# Fitting a minibinder to a bacterial oxidoreductase

A valine sits at the start of a target helix, flanked by glycines, and leucines and phenylalanines of the starting binder gather around it. The target is a bacterial NAD(P)-dependent oxidoreductase of the SDR family, and the sequence used here may be only part of the protein.

Target sequence: MNAPSRTAIITGAGSGVGRAAALALHSEGYAVTLAGRREKTLEETATLASSSGERTLVIPTDVTDAGSVRKPV

Starting binder, 80 residues: DEKSGLIIFKFDLFEGGGNLEIYIFPPEVDESMVKDIFKILKKAFKIFLKENGFSEEEIEEKLKKFNKNFYIIFKKIFFQ

All structures and outcomes below are computed, so statements about binding describe the quality of a predicted interface and rest on no experiment.

The valine is target Val17. The binder's first helix lies against the helix that carries it, while the binder's second strand pairs with a target strand through backbone hydrogen bonds to Thr7, Ile9 and Thr11. Each variant is made from the best design so far and compared with it.

## 1. L49W

Binder Leu49, in the first helix, has no lasting contact with the target. With tryptophan in its place, the modelled interface improves. Trp49 reaches target Val17, and binder Phe45 gains contact with target Ala21. The larger ring probably covers nonpolar surface that leucine cannot reach. L49W is carried forward.

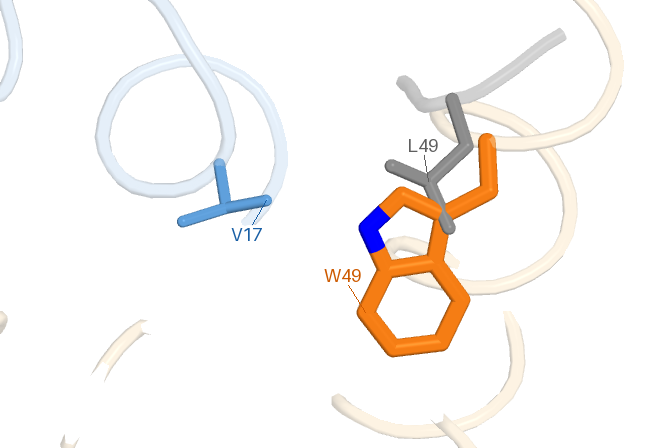
L49W beside target Val17, with the old side chain in gray, the new one in orange and target residues in blue. Throughout, dashed lines are the polar contacts of just the one model drawn; the discussion ignores those that don't recur across predictions.

## 2. E21F and P26A

Both positions lie in the binder's second strand, where Glu21 rests against target Thr11 and hydrogen-bonds to it, and Pro26 grazes target Arg6. This variant ranks far higher.

Phe21 keeps the hydrogen bonds but loses the packing against Thr11. Ala26 brushes target Ser5 and Arg6, and binder Pro27 settles against Ser5, while binder Ile40 leaves target Leu25. Removing a proline may relax the end of the strand, and phenylalanine generally suits strands better than glutamate, but neither substitution can be credited alone. Both are kept.

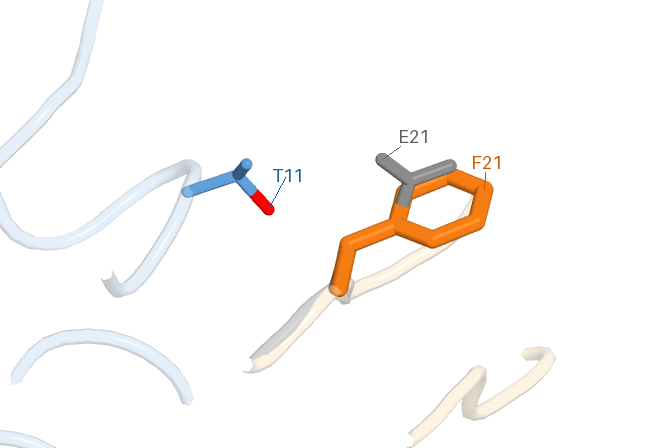
E21F beside target Thr11.

## 3. A26W and M33Y

Binder Ala26 lightly touches target Ser5 and Arg6, and Met33, in the first helix, also skims Arg6. The modelled interface deteriorates sharply with these two substitutions.

Trp26 finds no stable partner, and Tyr33 only brushes target Arg6 and Tyr30. Binder Phe25 loses its backbone hydrogen bond to target Thr7, and binder Ile24 and Pro27 lose their packing against Tyr30 and Ser5, respectively. Added bulk at either position may pry this end of the strand pair apart. Neither substitution is kept.

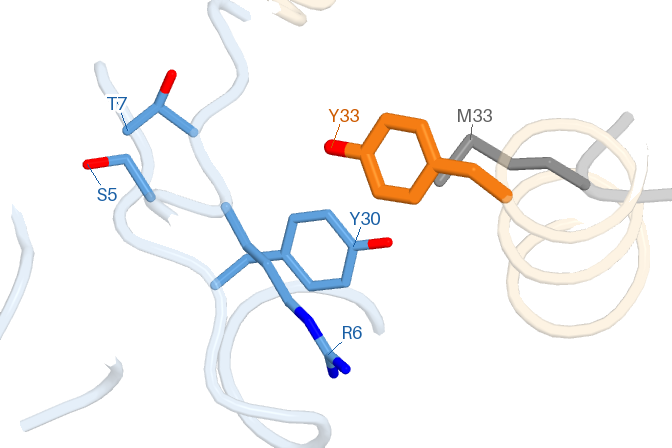
M33Y with target Ser5, Arg6, Thr7 and Tyr30.

## 4. F45L

Phe45 projects from the binder's first helix onto target Val17 and Ala21. Leucine here is predicted to diminish binding greatly. It still reaches Val17 but not Ala21, and binder Leu20 loses contact with target Gly18. Small target residues leave room that the binder has to fill, and leucine appears too small for this space. Phe45 stays.

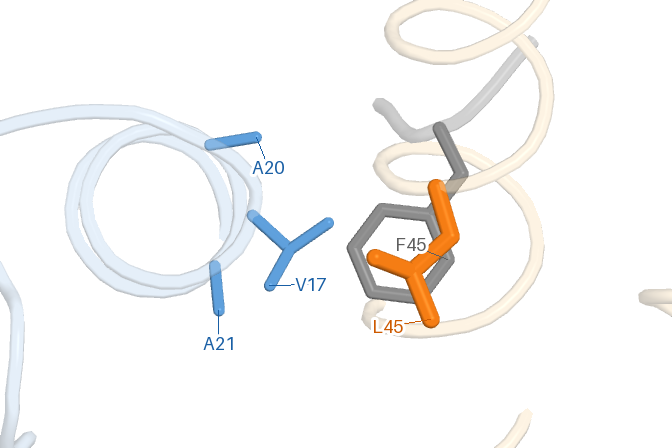
F45L with target Val17, Ala20 and Ala21.

## 5. G17A and E56K

Neither binder Gly17, in a loop, nor Glu56, in the second helix, touches the target consistently. The variant outperforms the best design so far in silico.

Ala17 just reaches target Val73, while Lys56 has no regular partner. Binder Ile37 gains contact with target Tyr30, and binder Phe54 with target Pro72, whereas binder Leu13 and Trp49 leave target Val17. A stiffer loop or an altered surface charge could shift the fit, but their effects cannot be separated. Both substitutions are carried forward.

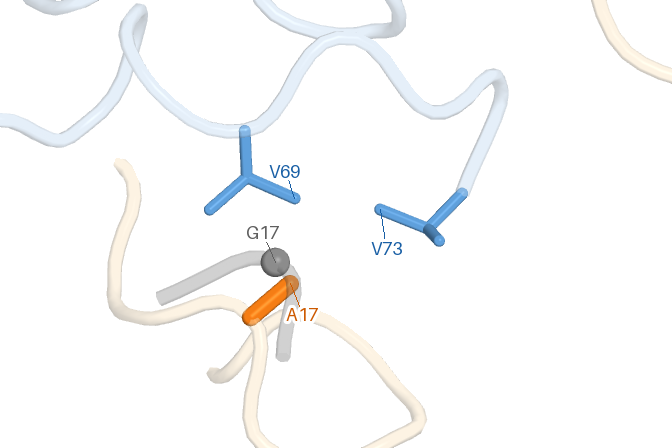
G17A with target Val69 and Val73, the old binder superimposed on the new pose.

## 6. E15L and F25M

Binder Glu15 is a loop residue without a consistent target contact. Phe25, in the second strand, hydrogen-bonds to the backbone of target Thr7 and leans on Ile9. The pair ranks lower and is dropped.

Met25 keeps the hydrogen bond but loses Ile9, and Leu15 gains no partner. Binder Phe54 leaves target Pro72 as Trp49 returns to target Val17. The cost could come from the missing ring or from placing a nonpolar residue in the loop.

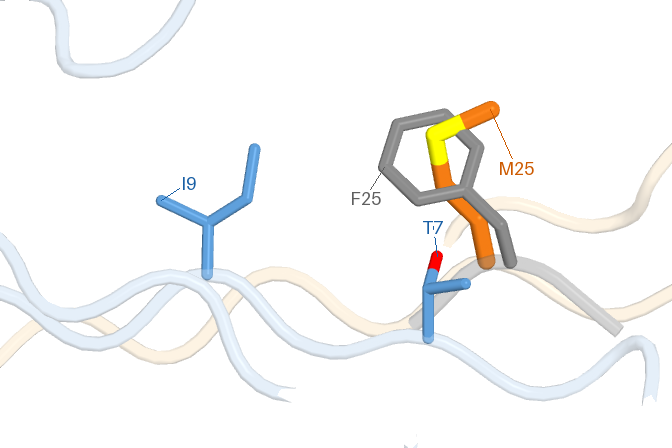
F25M with target Thr7 and Ile9.

## 7. E2N and F25M

The same replacement of Phe25, which meets target Thr7 and Ile9, now accompanies a change at binder Glu2, a loop residue outside the interface. The ranking is essentially unchanged, and the variant is not adopted.

Met25 again keeps the backbone bond and loses Ile9. Methionine therefore seems tolerable here, which points toward E15L as the liability in the previous variant, although that substitution is not tested alone.

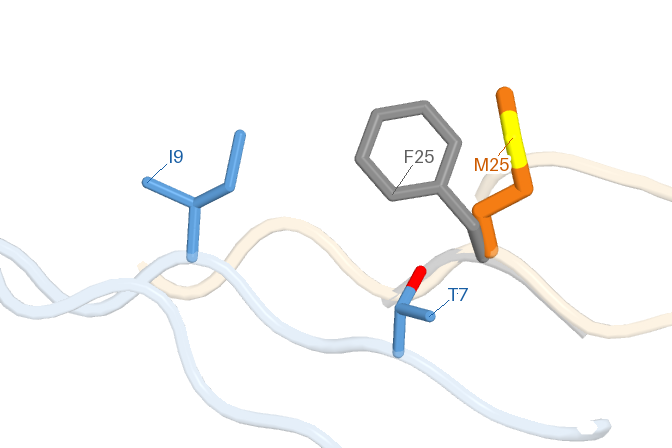
F25M beside target Thr7 and Ile9.

## 8. F25M and F48D

F25M is now paired with a substitution at Phe48, which extends from the binder's first helix over target Gly16, Val17, Ala20 and Pro72. The modelled interface deteriorates, so neither is kept.

Asp48 retains the contacts around Val17 but misses Pro72. Met25 loses target Ile9, and binder Phe45 loses target Ala21. Since F25M appeared tolerable before, the likelier cause is a charged group lying on nonpolar surface.

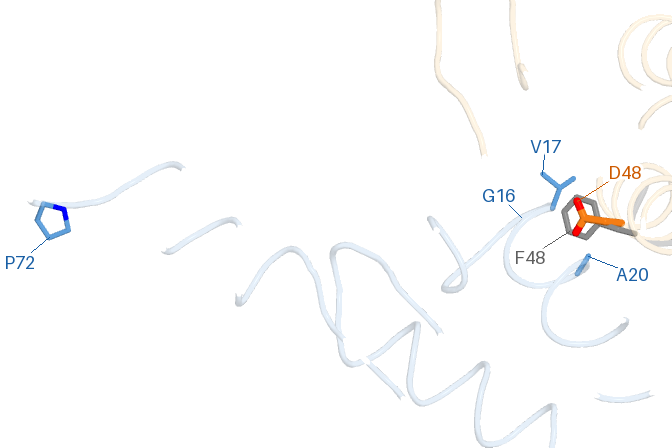
F48D with target Gly16, Val17, Ala20 and Pro72.

## 9. L6P and F48D

Leu6, in the binder's first strand, makes no sustained target contact, while Phe48 spans the patch from target Gly16 to Pro72. This combination underperforms in silico and is set aside.

Asp48 holds only Gly16 and Val17, and binder Phe54 loses Pro72. Proline lacks the amide hydrogen used in strand pairing and may disturb the binder's own sheet, so either substitution could contribute.

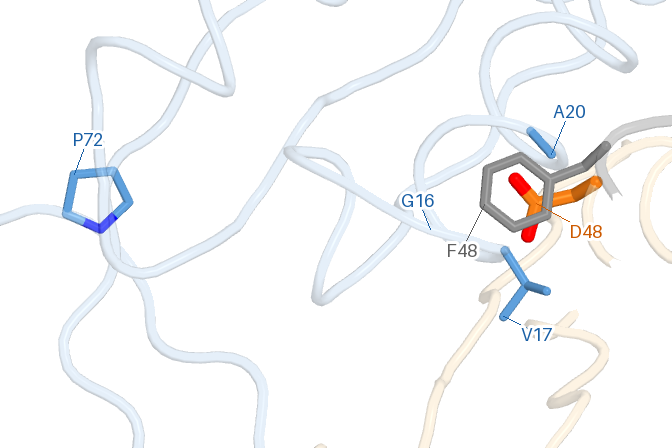
F48D near target Gly16, Val17, Ala20 and Pro72.

## 10. F48D

Here the only change is to binder Phe48, the ring covering target Gly16, Val17, Ala20 and Pro72. The variant ranks far lower, and phenylalanine is retained.

Asp48 touches all of these except Pro72. Binder Phe54 also loses Pro72, and binder Ile37 loses target Tyr30. New contacts from binder Ala44 and Trp49 to the target helix do not compensate. This variant isolates the aspartate as harmful, probably because its carboxylate gives up water without finding a charged partner.

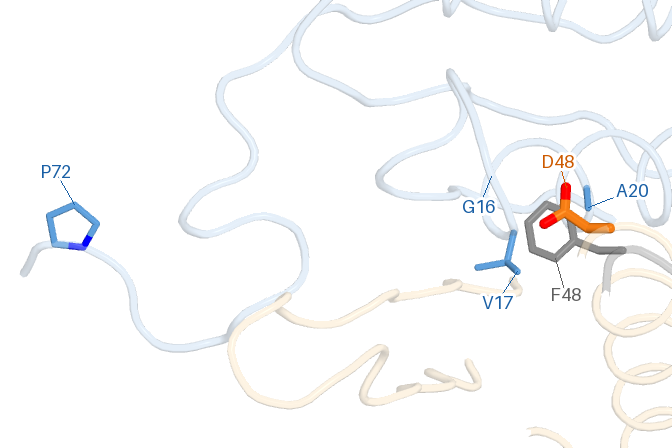
F48D against target Gly16, Val17, Ala20 and Pro72.

## 11. F11L and F48D

Binder Phe11, in the first strand and without a regular target partner, is replaced along with Phe48 at the Val17 patch. Together the substitutions are predicted to diminish binding, and both are discarded.

Asp48 now contacts only target Ala20, which binder Phe45 also reaches, and binder Phe54 leaves target Pro72. Every variant with Asp48 falls behind, consistent with a chemical mismatch. The contacts do not explain why the paired versions suffer less than F48D alone.

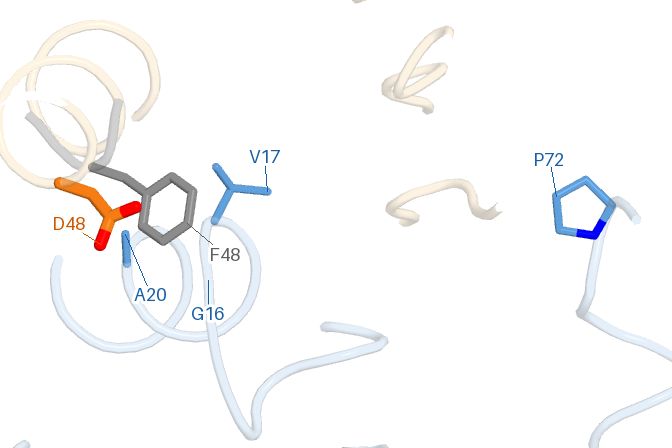
F48D alongside target Gly16, Val17, Ala20 and Pro72.

## 12. Y23M and M33D

Tyr23, in the binder's second strand, both hydrogen-bonds to the backbone of target Ile9 and lies against that residue. Binder Met33 rests on target Arg6. The variant underperforms by a wide margin in silico and is not kept.

Met23 preserves the backbone bond but loses the packing, Asp33 forms a salt bridge with Arg6, and binder Phe54 leaves target Pro72. An exposed salt bridge often yields little because water competes for both charges, and it may not repay the lost nonpolar contact. Either substitution could be responsible.

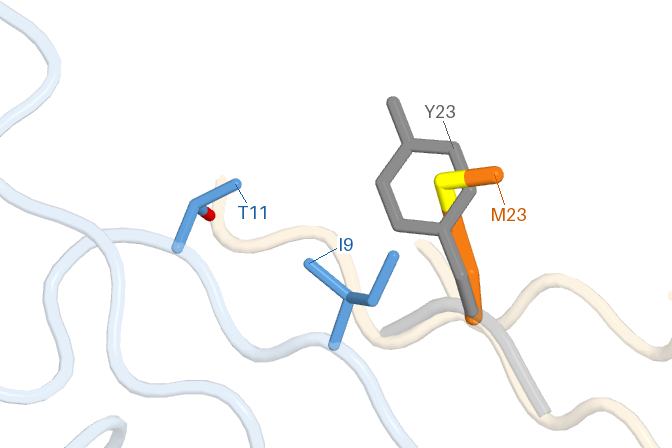
Y23M with target Ile9 and Thr11.

## 13. N52Q

Asn52, late in the binder's first helix, sits against target Pro72. Lengthening it to glutamine leaves the modelled interface about as good as before, and Asn52 stays. Neither Gln52 nor binder Phe54 maintains contact with Pro72. These contacts thus seem dispensable, a reason not to blame other setbacks on the Phe54 contact alone.

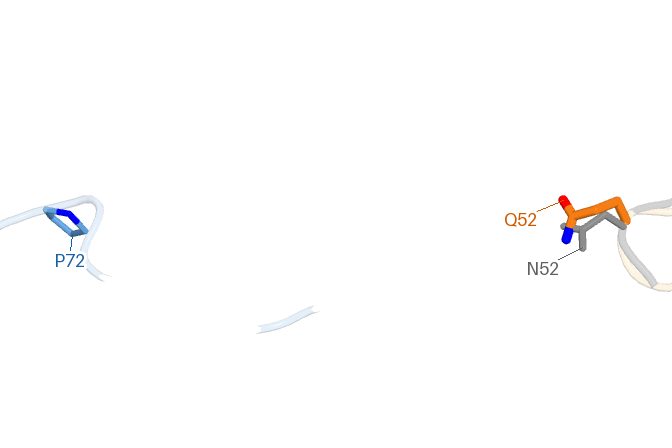
N52Q beside target Pro72.

## 14. P27L

Binder Pro27, in the loop after the second strand, makes only glancing contact with target Ser5 and Arg6. With leucine there, the design ranks much lower, so proline remains.

Leu27 brushes only Ser5, and binder Ile37 and Phe54 lose target Tyr30 and Pro72, respectively. The small local change hardly explains so large an effect. Proline may instead hold the loop in a shape that positions the following helix.

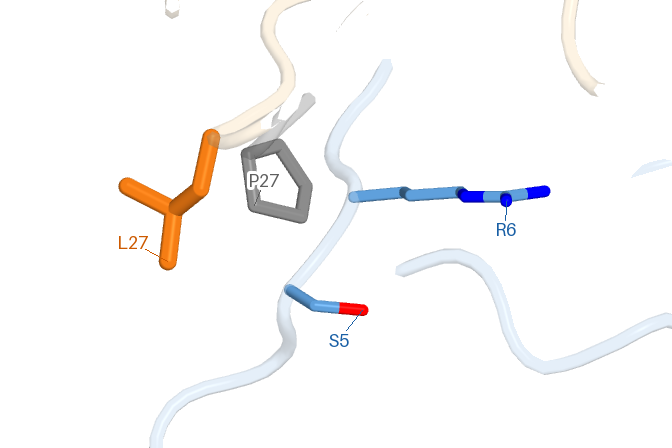
P27L with target Ser5 and Arg6.

## 15. L20N

From the binder's second strand, Leu20 nestles against target Val17 and Gly18. Asparagine is predicted to diminish binding substantially and is rejected.

Asn20 trades both contacts for a hydrogen bond to the backbone of target Thr11, and the binder's Ile37 and Phe54 again lose target Tyr30 and Pro72. The two side chains are similar in size, so polarity is the likely problem: the new bond apparently cannot replace the nonpolar fit.

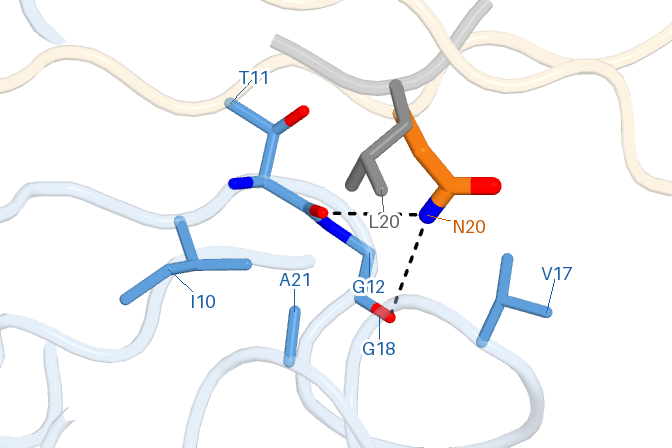
L20N with target Ile10, Thr11, Gly12, Val17, Gly18 and Ala21.

## 16. L20M and K62Q

Binder Leu20, on target Val17 and Gly18, changes together with Lys62, a second-helix residue that grazes target Val73. The modelled interface deteriorates, and the pair is dropped.

Met20 keeps Val17 but loses Gly18, Gln62 has no lasting contact, and binder Leu41 loses target Leu25. Leucine's branched shape may matter as well as its nonpolar character, though K62Q could share the blame.

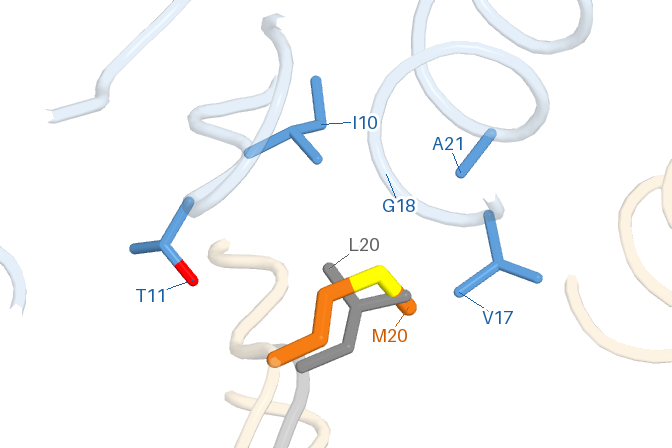
L20M with target Ile10, Thr11, Val17, Gly18 and Ala21.

## 17. N19L

Asn19, in the binder's second strand, lightly touches target Thr11 and Ala66. The leucine variant ranks far lower and is not adopted.

Leu19 skims only Thr11. Binder Leu13 gains target Val17, while binder Ile37 and Phe54 lose target Tyr30 and Pro72. These contacts do not clearly account for the size of the drop. Asparagine may support a backbone shape near the start of the strand that leucine adopts less readily.

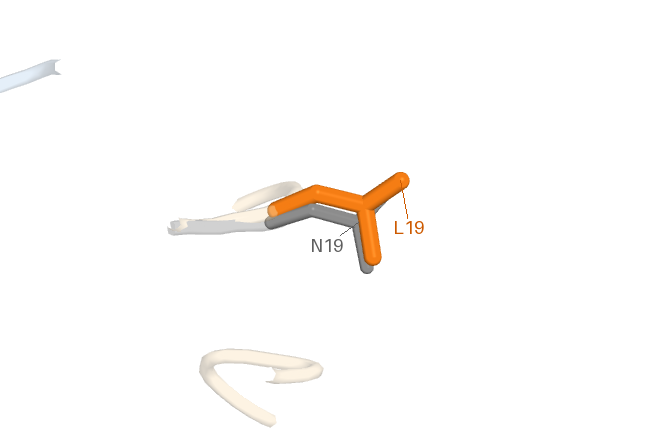
N19L, with no target residue close enough to be drawn.

## The resulting design and what the target wants

The best design overall is variant 5, which carries G17A, E21F, P26A, L49W and E56K. It ranks far higher than the start, and its interface is predicted with confidence.

Final sequence: DEKSGLIIFKFDLFEGAGNLFIYIFAPEVDESMVKDIFKILKKAFKIFWKENGFSKEEIEEKLKKFNKNFYIIFKKIFFQ

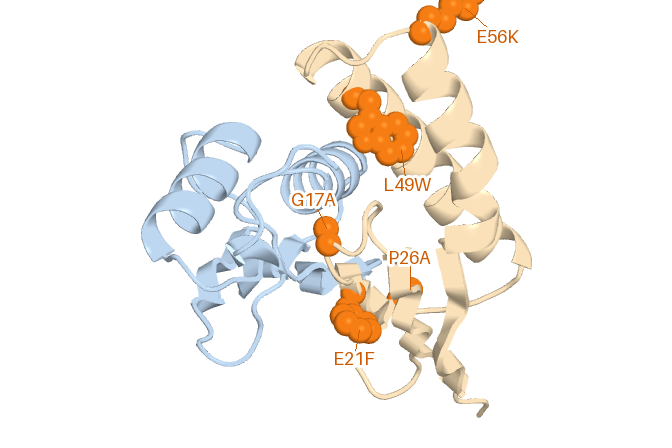
The whole final complex, with the target in pale blue, the binder in pale orange and side chains that differ from the start as orange spheres.

The predictions favor a binder strand whose Phe21, Tyr23 and Phe25 pair through the backbone with target Thr11, Ile9 and Thr7. Methionine appears acceptable at position 25, while the evidence for keeping tyrosine at 23 comes only from a double substitution. At the ends of this strand, Asn19 and Pro27 are each strongly favored over leucine despite their slight contacts.

Around target Val17, the predictions favor nonpolar side chains that fit closely: leucine at binder position 20 and phenylalanine at 45 and 48. Tryptophan is favored at 49, where it ends up against target Val73 and hydrogen-bonded to its backbone. Binder Ile37, Ile40 and Leu41 extend the interface along the target helix to Tyr30, though no variant tests them.

The changes to avoid, according to these predictions, are charge or polarity on the Val17 patch, a smaller side chain at binder position 45, and bulky aromatics placed together at 26 and 33. A new hydrogen bond or salt bridge does not rescue the variants here that give up nonpolar packing.